User: A glutamate on a loop of my target faces a cluster of binder arginines and a tyrosine. The target is an Actinomycetes protein containing an Activator of Hsp90 ATPase homologue 1/2-like C-terminal domain, and the binder is a 92-residue helical minibinder.

Target: MDTRKQFTITREFAAPREAVWRAWTDPAIAAQWWHPHEVVTPPASVRIDLRVGGTYEYLMIAPDGSEYPTGGQYLEVDEPSRLRFSWADPGDTVEEAMLITIDLAELDGGRCAMTFHLQGVDEDRVSATSVSQGWAEAFEELDDALASAAGEAVAR

Starting binder: SEDEEIRMEIAMFEYYYRRVKQFVELSKESGGEDAEEYKEKARRKLRRAKYLFRYVERKYGKNPLFSEVETILRMIKRFLVDNGLVPESELQ

Co-folded model of the target and the binder:
Amino acid sequence: MDTRKQFTITREFAAPREAVWRAWTDPAIAAQWWHPHEVVTPPASVRIDLRVGGTYEYLMIAPDGSEYPTGGQYLEVDEPSRLRFSWADPGDTVEEAMLITIDLAELDGGRCAMTFHLQGVDEDRVSATSVSQGWAEAFEELDDALASAAGEAVAR
Amino acid sequence: SEDEEIRMEIAMFEYYYRRVKQFVELSKESGGEDAEEYKEKARRKLRRAKYLFRYVERKYGKNPLFSEVETILRMIKRFLVDNGLVPESELQ
């Protein structure tokens, strides 16, 4: 099995940096994309206390109905350019979790560049290849959520 | 409150329906592999709606607002059947 201690995904989105920030931090928008393609996140399961030391949680539901509670703690909140947080099962310590760092940069034409970095806290902890694939799929769902939000705002 | 929770779930089904309509329209504006990809994206949204529906039914099935969830899922299914993306058996 191929495993990694850390990985980085870089993506450009056809949306302003502030919209991408909101997609990470607004529970209603996060519910639209915080999952791989064949997974759902009930909106009512998403809770976010967006502050350093605040916590967040959400539920992922697999096609067979299996439920995977997920969550973490915010370590850095520098709106709209940087977010750093742990990502684990509810109740895990920061030392047992993965650490995610998001950097957002404004691009020409109302676009946004995102750098997503994931690492284990423990030196012996590695992420499975499926974790990087799952996040890559989530970012395709993020494209969809950003396109829907832009269309909704124009229609108003 | 439970009503507030189920209303958030209803909003997700509305999102799915909106995206399904948009993907079908994109498929009609496209050709070849692009059109087939958009059709598959629309079908995936229906699958997600069905996964979420089972959860919402289990948790909120006795709430009067649950009928709105049922209605939207039926609208998604009808739309996809009418556009030839899924079989009529989906309406059963």

How do they meet?

Expert: That glutamate is target Glu38. Binder helix 2 runs along its loop, while helix 1 reaches from target Pro43 and Ala44 to the helix bearing Asp144 and Ser148. All structures here are computer models, and binding effects are predicted from them, not measured. Each candidate makes one swap in the template, meaning the best design so far.

User: Give a verdict on Tyr51Phe: tighter, looser, or the same binding?

Expert: Looser, by prediction. On helix 2, the ring still rests against target Glu38, Val40 and Pro63, but lacks the hydroxyl that hydrogen-bonds to Glu38, which may explain the loss.

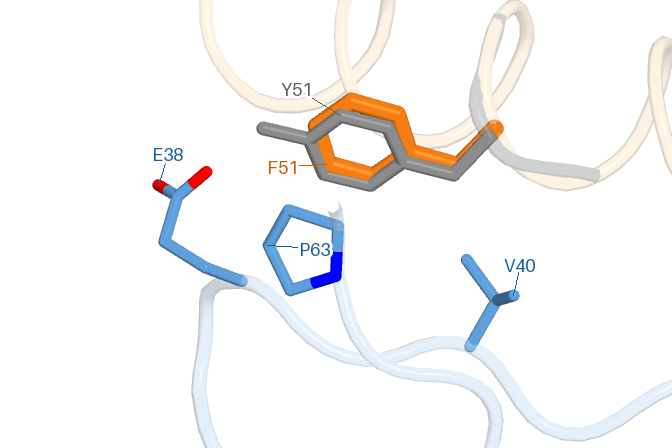
Binder Tyr51Phe, with the old side chain gray, the new one orange, and target Glu38, Val40 and Pro63 blue. In every panel, a dashed line is a polar contact in that particular model; the description keeps to bonds found in a majority of the models.

User: What happens to binding if we go with Arg74Phe?

Expert: It is predicted to improve, so this candidate becomes the template. Neither side chain at this helix 3 position keeps contact with the target. Binder Arg18 now lies against target Glu152, but the contacts don't really explain the gain.

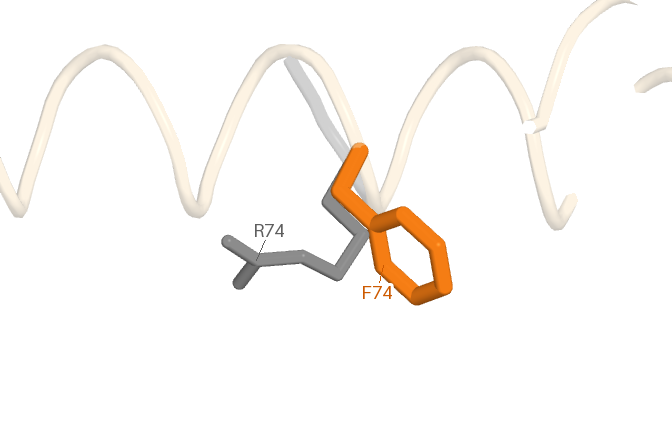
Binder Arg74Phe, with no target residue near enough to draw.

User: How does Glu5Phe alter the way the binder recognises the target?

Expert: Modelled recognition is about unchanged, and the template stays. Either side chain on helix 1 touches target Ala44, so the ring finds no new partner. Binder Arg18 loses its packing against target Glu152.

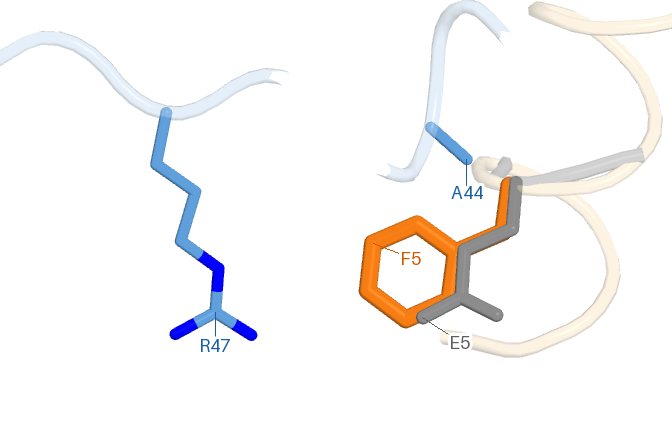
Binder Glu5Phe beside target Ala44 and Arg47.

User: Does Tyr51Phe sacrifice binding strength now that Phe74 is in place?

Expert: Yes, predicted strength falls sharply. The ring keeps target Val40 and Pro63 but loses both the hydrogen bond and the packing with Glu38. On helix 1, binder Glu5 leaves target Ala44, and binder Tyr15 and Arg18 lose hydrogen bonds to target Ala145 and Ser148.

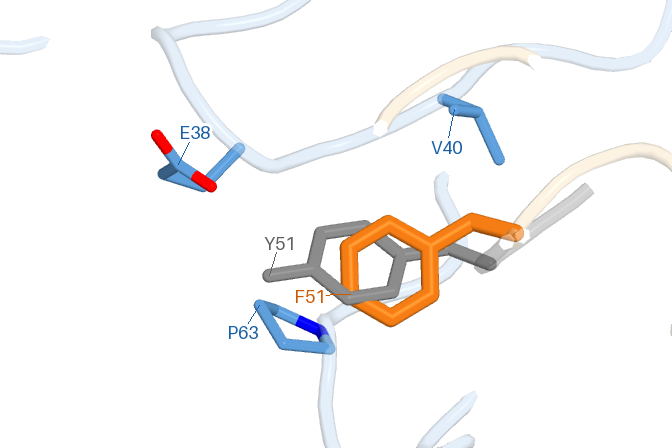
Binder Tyr51Phe with target Glu38, Val40 and Pro63.

User: Assuming the Leu52Val candidate were built, would it beat the template?

Expert: Probably not; it is expected to fall far short. Leucine on helix 2 covers target Val40 and Pro42, and the shorter, beta-branched valine may fill that nonpolar patch poorly. The candidate can't be placed reliably on the target, so its contacts are unknown.

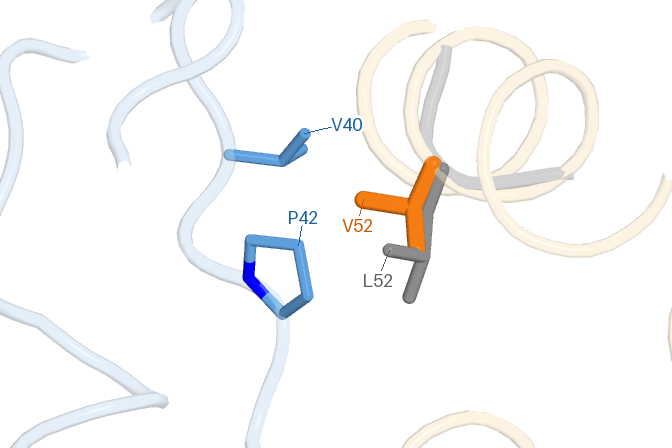
Binder Leu52Val laid onto the template's pose, with target Val40 and Pro42.

User: And the verdict on Tyr55Phe: tighter, looser, or the same?

Expert: Much looser, as computed. Tyrosine on helix 2 lies across target Pro42, Leu59 and Ile61. With phenylalanine the binder shifts, and the ring meets target Pro36, Ser130 and Gly134 instead. The hydroxyl may help set the pose, though it shows no hydrogen bond to the target.

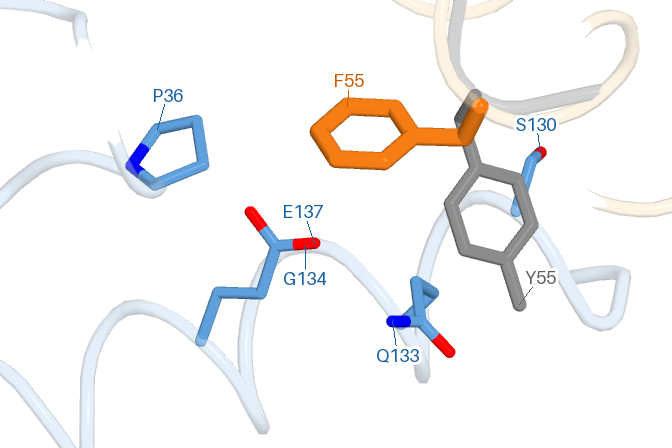
Binder Tyr55Phe, with the old binder laid onto the new pose, near target Pro36, Ser130 and Gly134.

User: What happens to binding with Arg47Gln?

Expert: Predicted binding gets much weaker. Binder Arg47, on helix 2, forms a salt bridge with target Glu38, whereas neutral glutamine finds no lasting partner. Binder Arg44 also loses its bridge to Glu38, and Tyr51 its packing there, suggesting that these residues support one another.

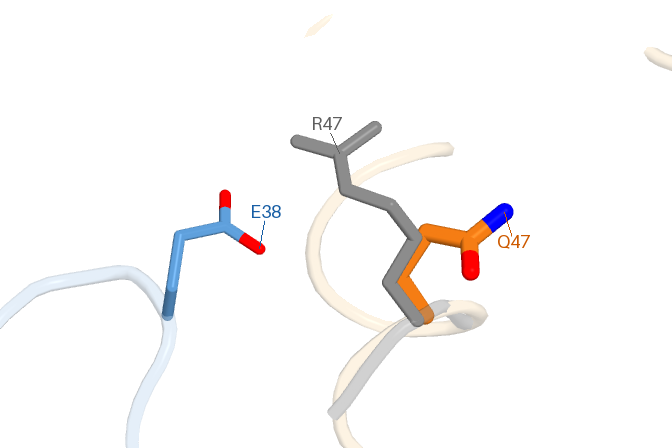
Binder Arg47Gln beside target Glu38.

User: How does Glu5Arg alter recognition?

Expert: Hardly at all, by prediction, so it isn't kept. Arginine touches target Ala44 just as glutamate does, so charge seems unimportant here. Binder Tyr55 picks up target Glu67, while binder Arg48 stops packing against target His35.

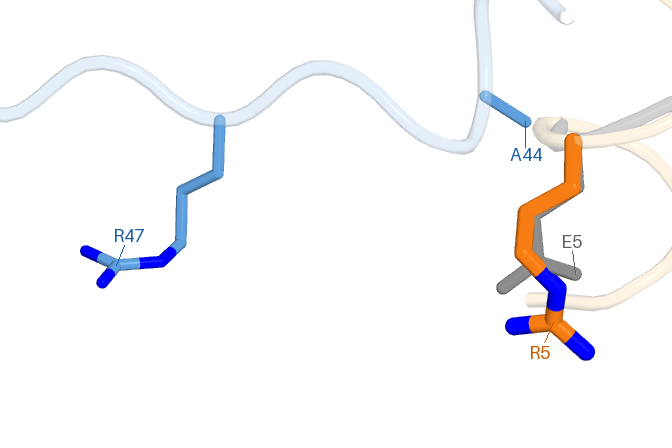
Binder Glu5Arg beside target Ala44 and Arg47.

User: Does Arg47His cost strength, preserve it, or add to it?

Expert: It costs a great deal of predicted strength. Histidine only grazes target Glu38, and the salt bridge is gone. Being shorter and mostly uncharged, it probably can't supply the positive charge that arginine brings to that carboxylate.

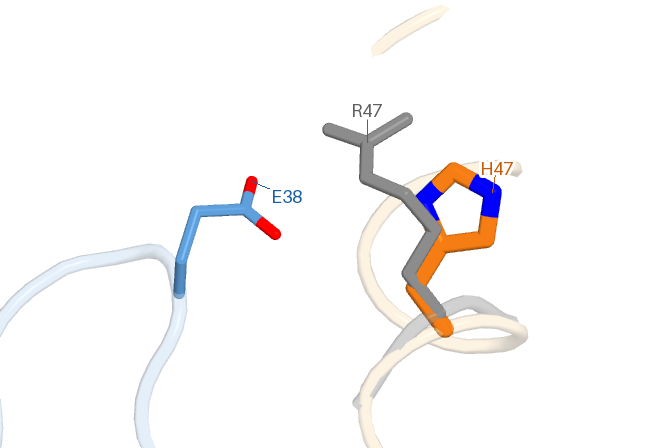
Binder Arg47His beside target Glu38.

User: If Arg48Gln were built, would it beat the template?

Expert: Most likely, yes, according to the prediction, and it becomes the template. Arginine on helix 2 bridges to target Glu141, hydrogen-bonds to His35 and the backbones of Gln32, His37 and Val39, and leans on His35 and Val40. Glutamine keeps only the Val39 bond and the Val40 contact. Target Asp144 now pairs with binder Lys41 instead of Arg19 and Lys45, and binder Tyr55 reaches target Glu67. A smaller, neutral side chain may settle more easily against the loop, but the contacts alone don't explain the gain.

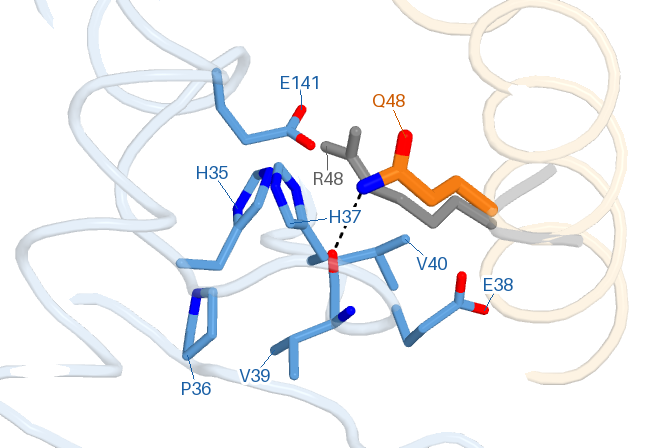
Binder Arg48Gln with target His35 through Val40 and Glu141.

User: Give a verdict on Glu9Trp: tighter, looser, or the same?

Expert: Far looser in the model. Tryptophan on helix 1 still meets target Pro42 and Pro43, but loses glutamate's hydrogen bond to the Ala44 backbone. Its bulk, or the missing negative charge, may suit this spot poorly.

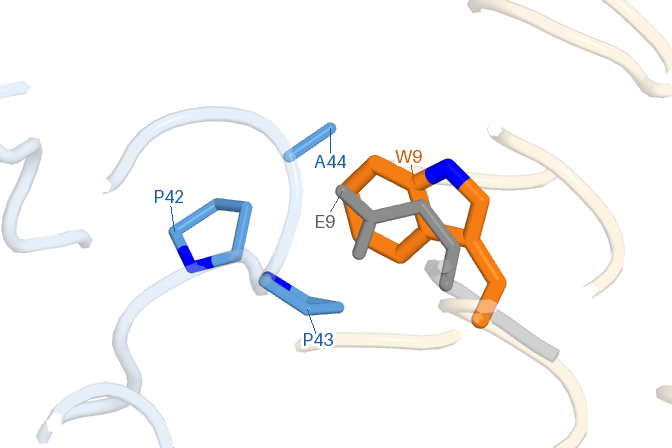
Binder Glu9Trp with target Pro42, Pro43 and Ala44.

User: What happens if we go with Glu9Asp?

Expert: Nothing really; predicted binding is roughly unchanged, and the template stays. Aspartate just brushes target Pro43 and also lacks the Ala44 bond, so that bond alone is unlikely to explain tryptophan's result. Binder Tyr51 loses its hydrogen bond to target Glu38 too, perhaps offset by new bonds from binder Tyr15 and Arg19 to the backbones of target Ala145 and Asp144.

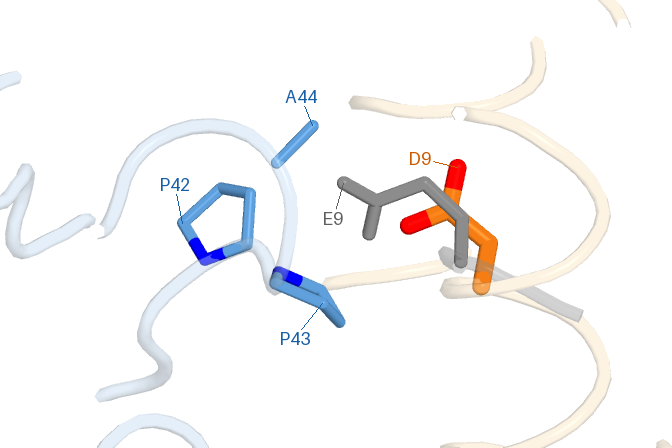
Binder Glu9Asp with target Pro42, Pro43 and Ala44.

User: How does Gln48Asn alter recognition?

Expert: Computed recognition is about the same, so Gln48 stays. The shorter amide still touches target Val40 and bonds to the backbone of His37 instead of Val39, suggesting that the loop accommodates either length. Binder Arg19 regains its bridge to target Asp144.

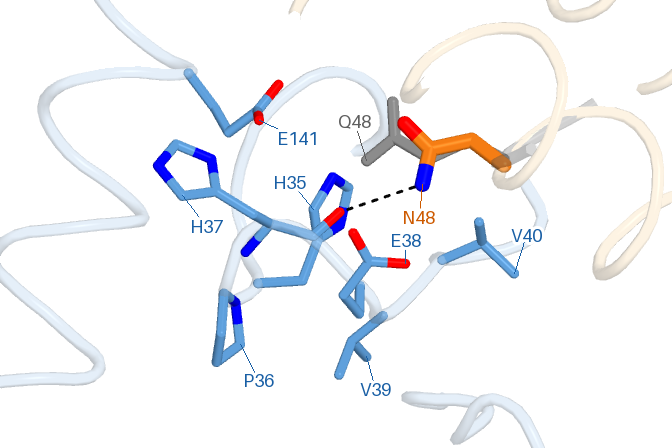
Binder Gln48Asn with target His35 through Val40 and Glu141.

User: Does Tyr55Val cost strength, preserve it, or add to it?

Expert: Predicted strength drops steeply. Tyrosine spans target Pro42, Leu59, Ile61 and Glu67, while valine reaches only Ile61. It seems too small for this surface, and contacts gained elsewhere don't compensate.

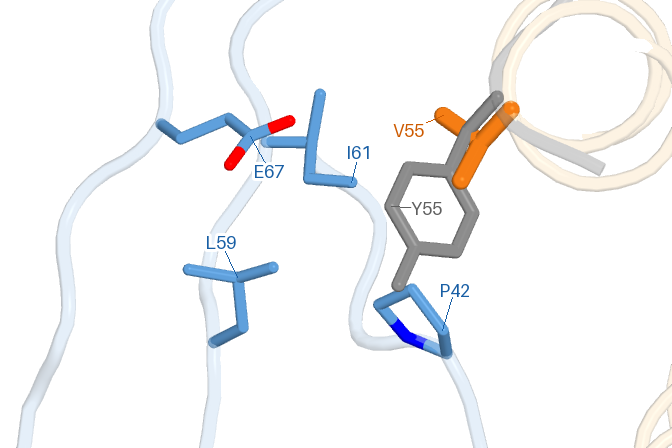
Binder Tyr55Val with target Pro42, Leu59, Ile61 and Glu67.

User: Would a Glu5Gln candidate beat the template?

Expert: Probably not; they are predicted to be even, so the template stands. The neutral amide rests on target Ala44 as the acid does, and no other contact changes.

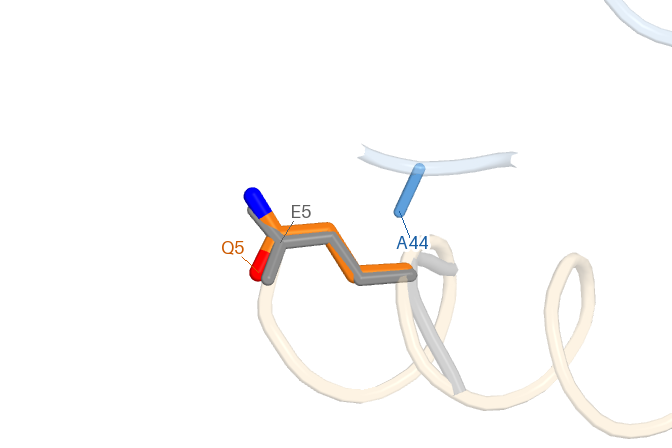
Binder Glu5Gln beside target Ala44.

User: Is Arg19Ala tighter, looser, or the same?

Expert: About the same, as modelled, and it isn't kept. Arginine on helix 1 lies against target Ser148, a contact alanine gives up. Binder Gln22 meets Ser148 instead, which may make up the difference.

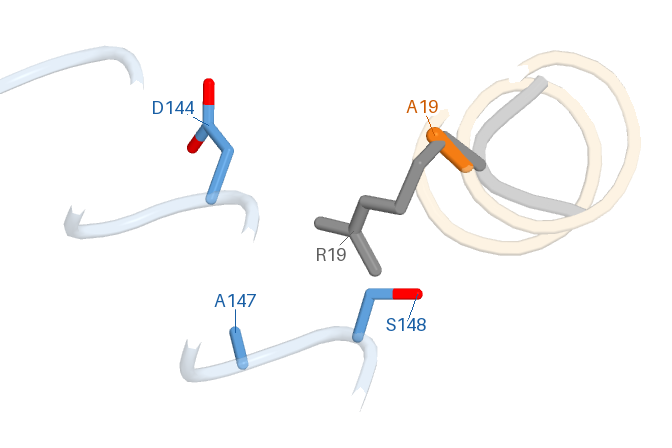
Binder Arg19Ala with target Asp144, Ala147 and Ser148.

User: Which design comes out best overall?

Expert: The one carrying Arg74Phe and Arg48Gln. It is predicted to bind far better than the start, and its interface is modelled with confidence.

Its sequence: SEDEEIRMEIAMFEYYYRRVKQFVELSKESGGEDAEEYKEKARRKLRQAKYLFRYVERKYGKNPLFSEVETILFMIKRFLVDNGLVPESELQ

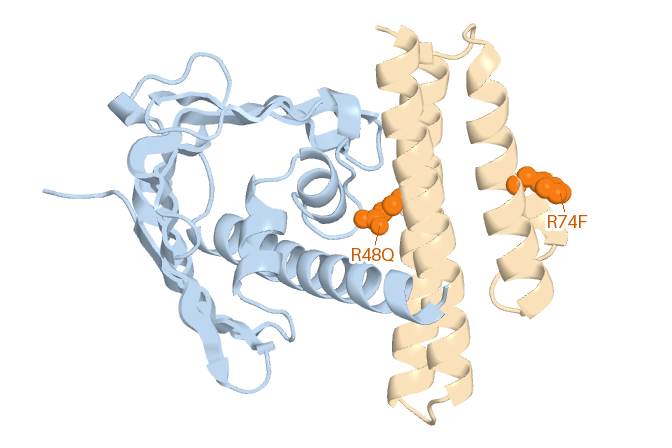
The final complex, with the target pale blue, the binder pale orange, and binder Gln48 and Phe74 as orange spheres.

User: So what does this target want from a binder?

Expert: The predictions put most of the weight on binder helix 2. They favor a long, positive side chain at 47 and tyrosine at 51 around target Glu38, leucine at 52 over target Val40 and Pro42, and tyrosine at 55 across target Pro42, Leu59 and Ile61. At binder position 48, they prefer a neutral amide bonded to the loop's backbone over arginine. Away from the interface, they favor phenylalanine over arginine at 74, for unclear reasons.

Binder helix 1 looks more forgiving: position 5 accepts acidic, basic, amide or aromatic side chains, 19 tolerates alanine, and 9 takes either acid. The predictions argue against tryptophan at 9, glutamine or histidine at 47, valine at 52 or 55, and removing the hydroxyl from Tyr51 or Tyr55.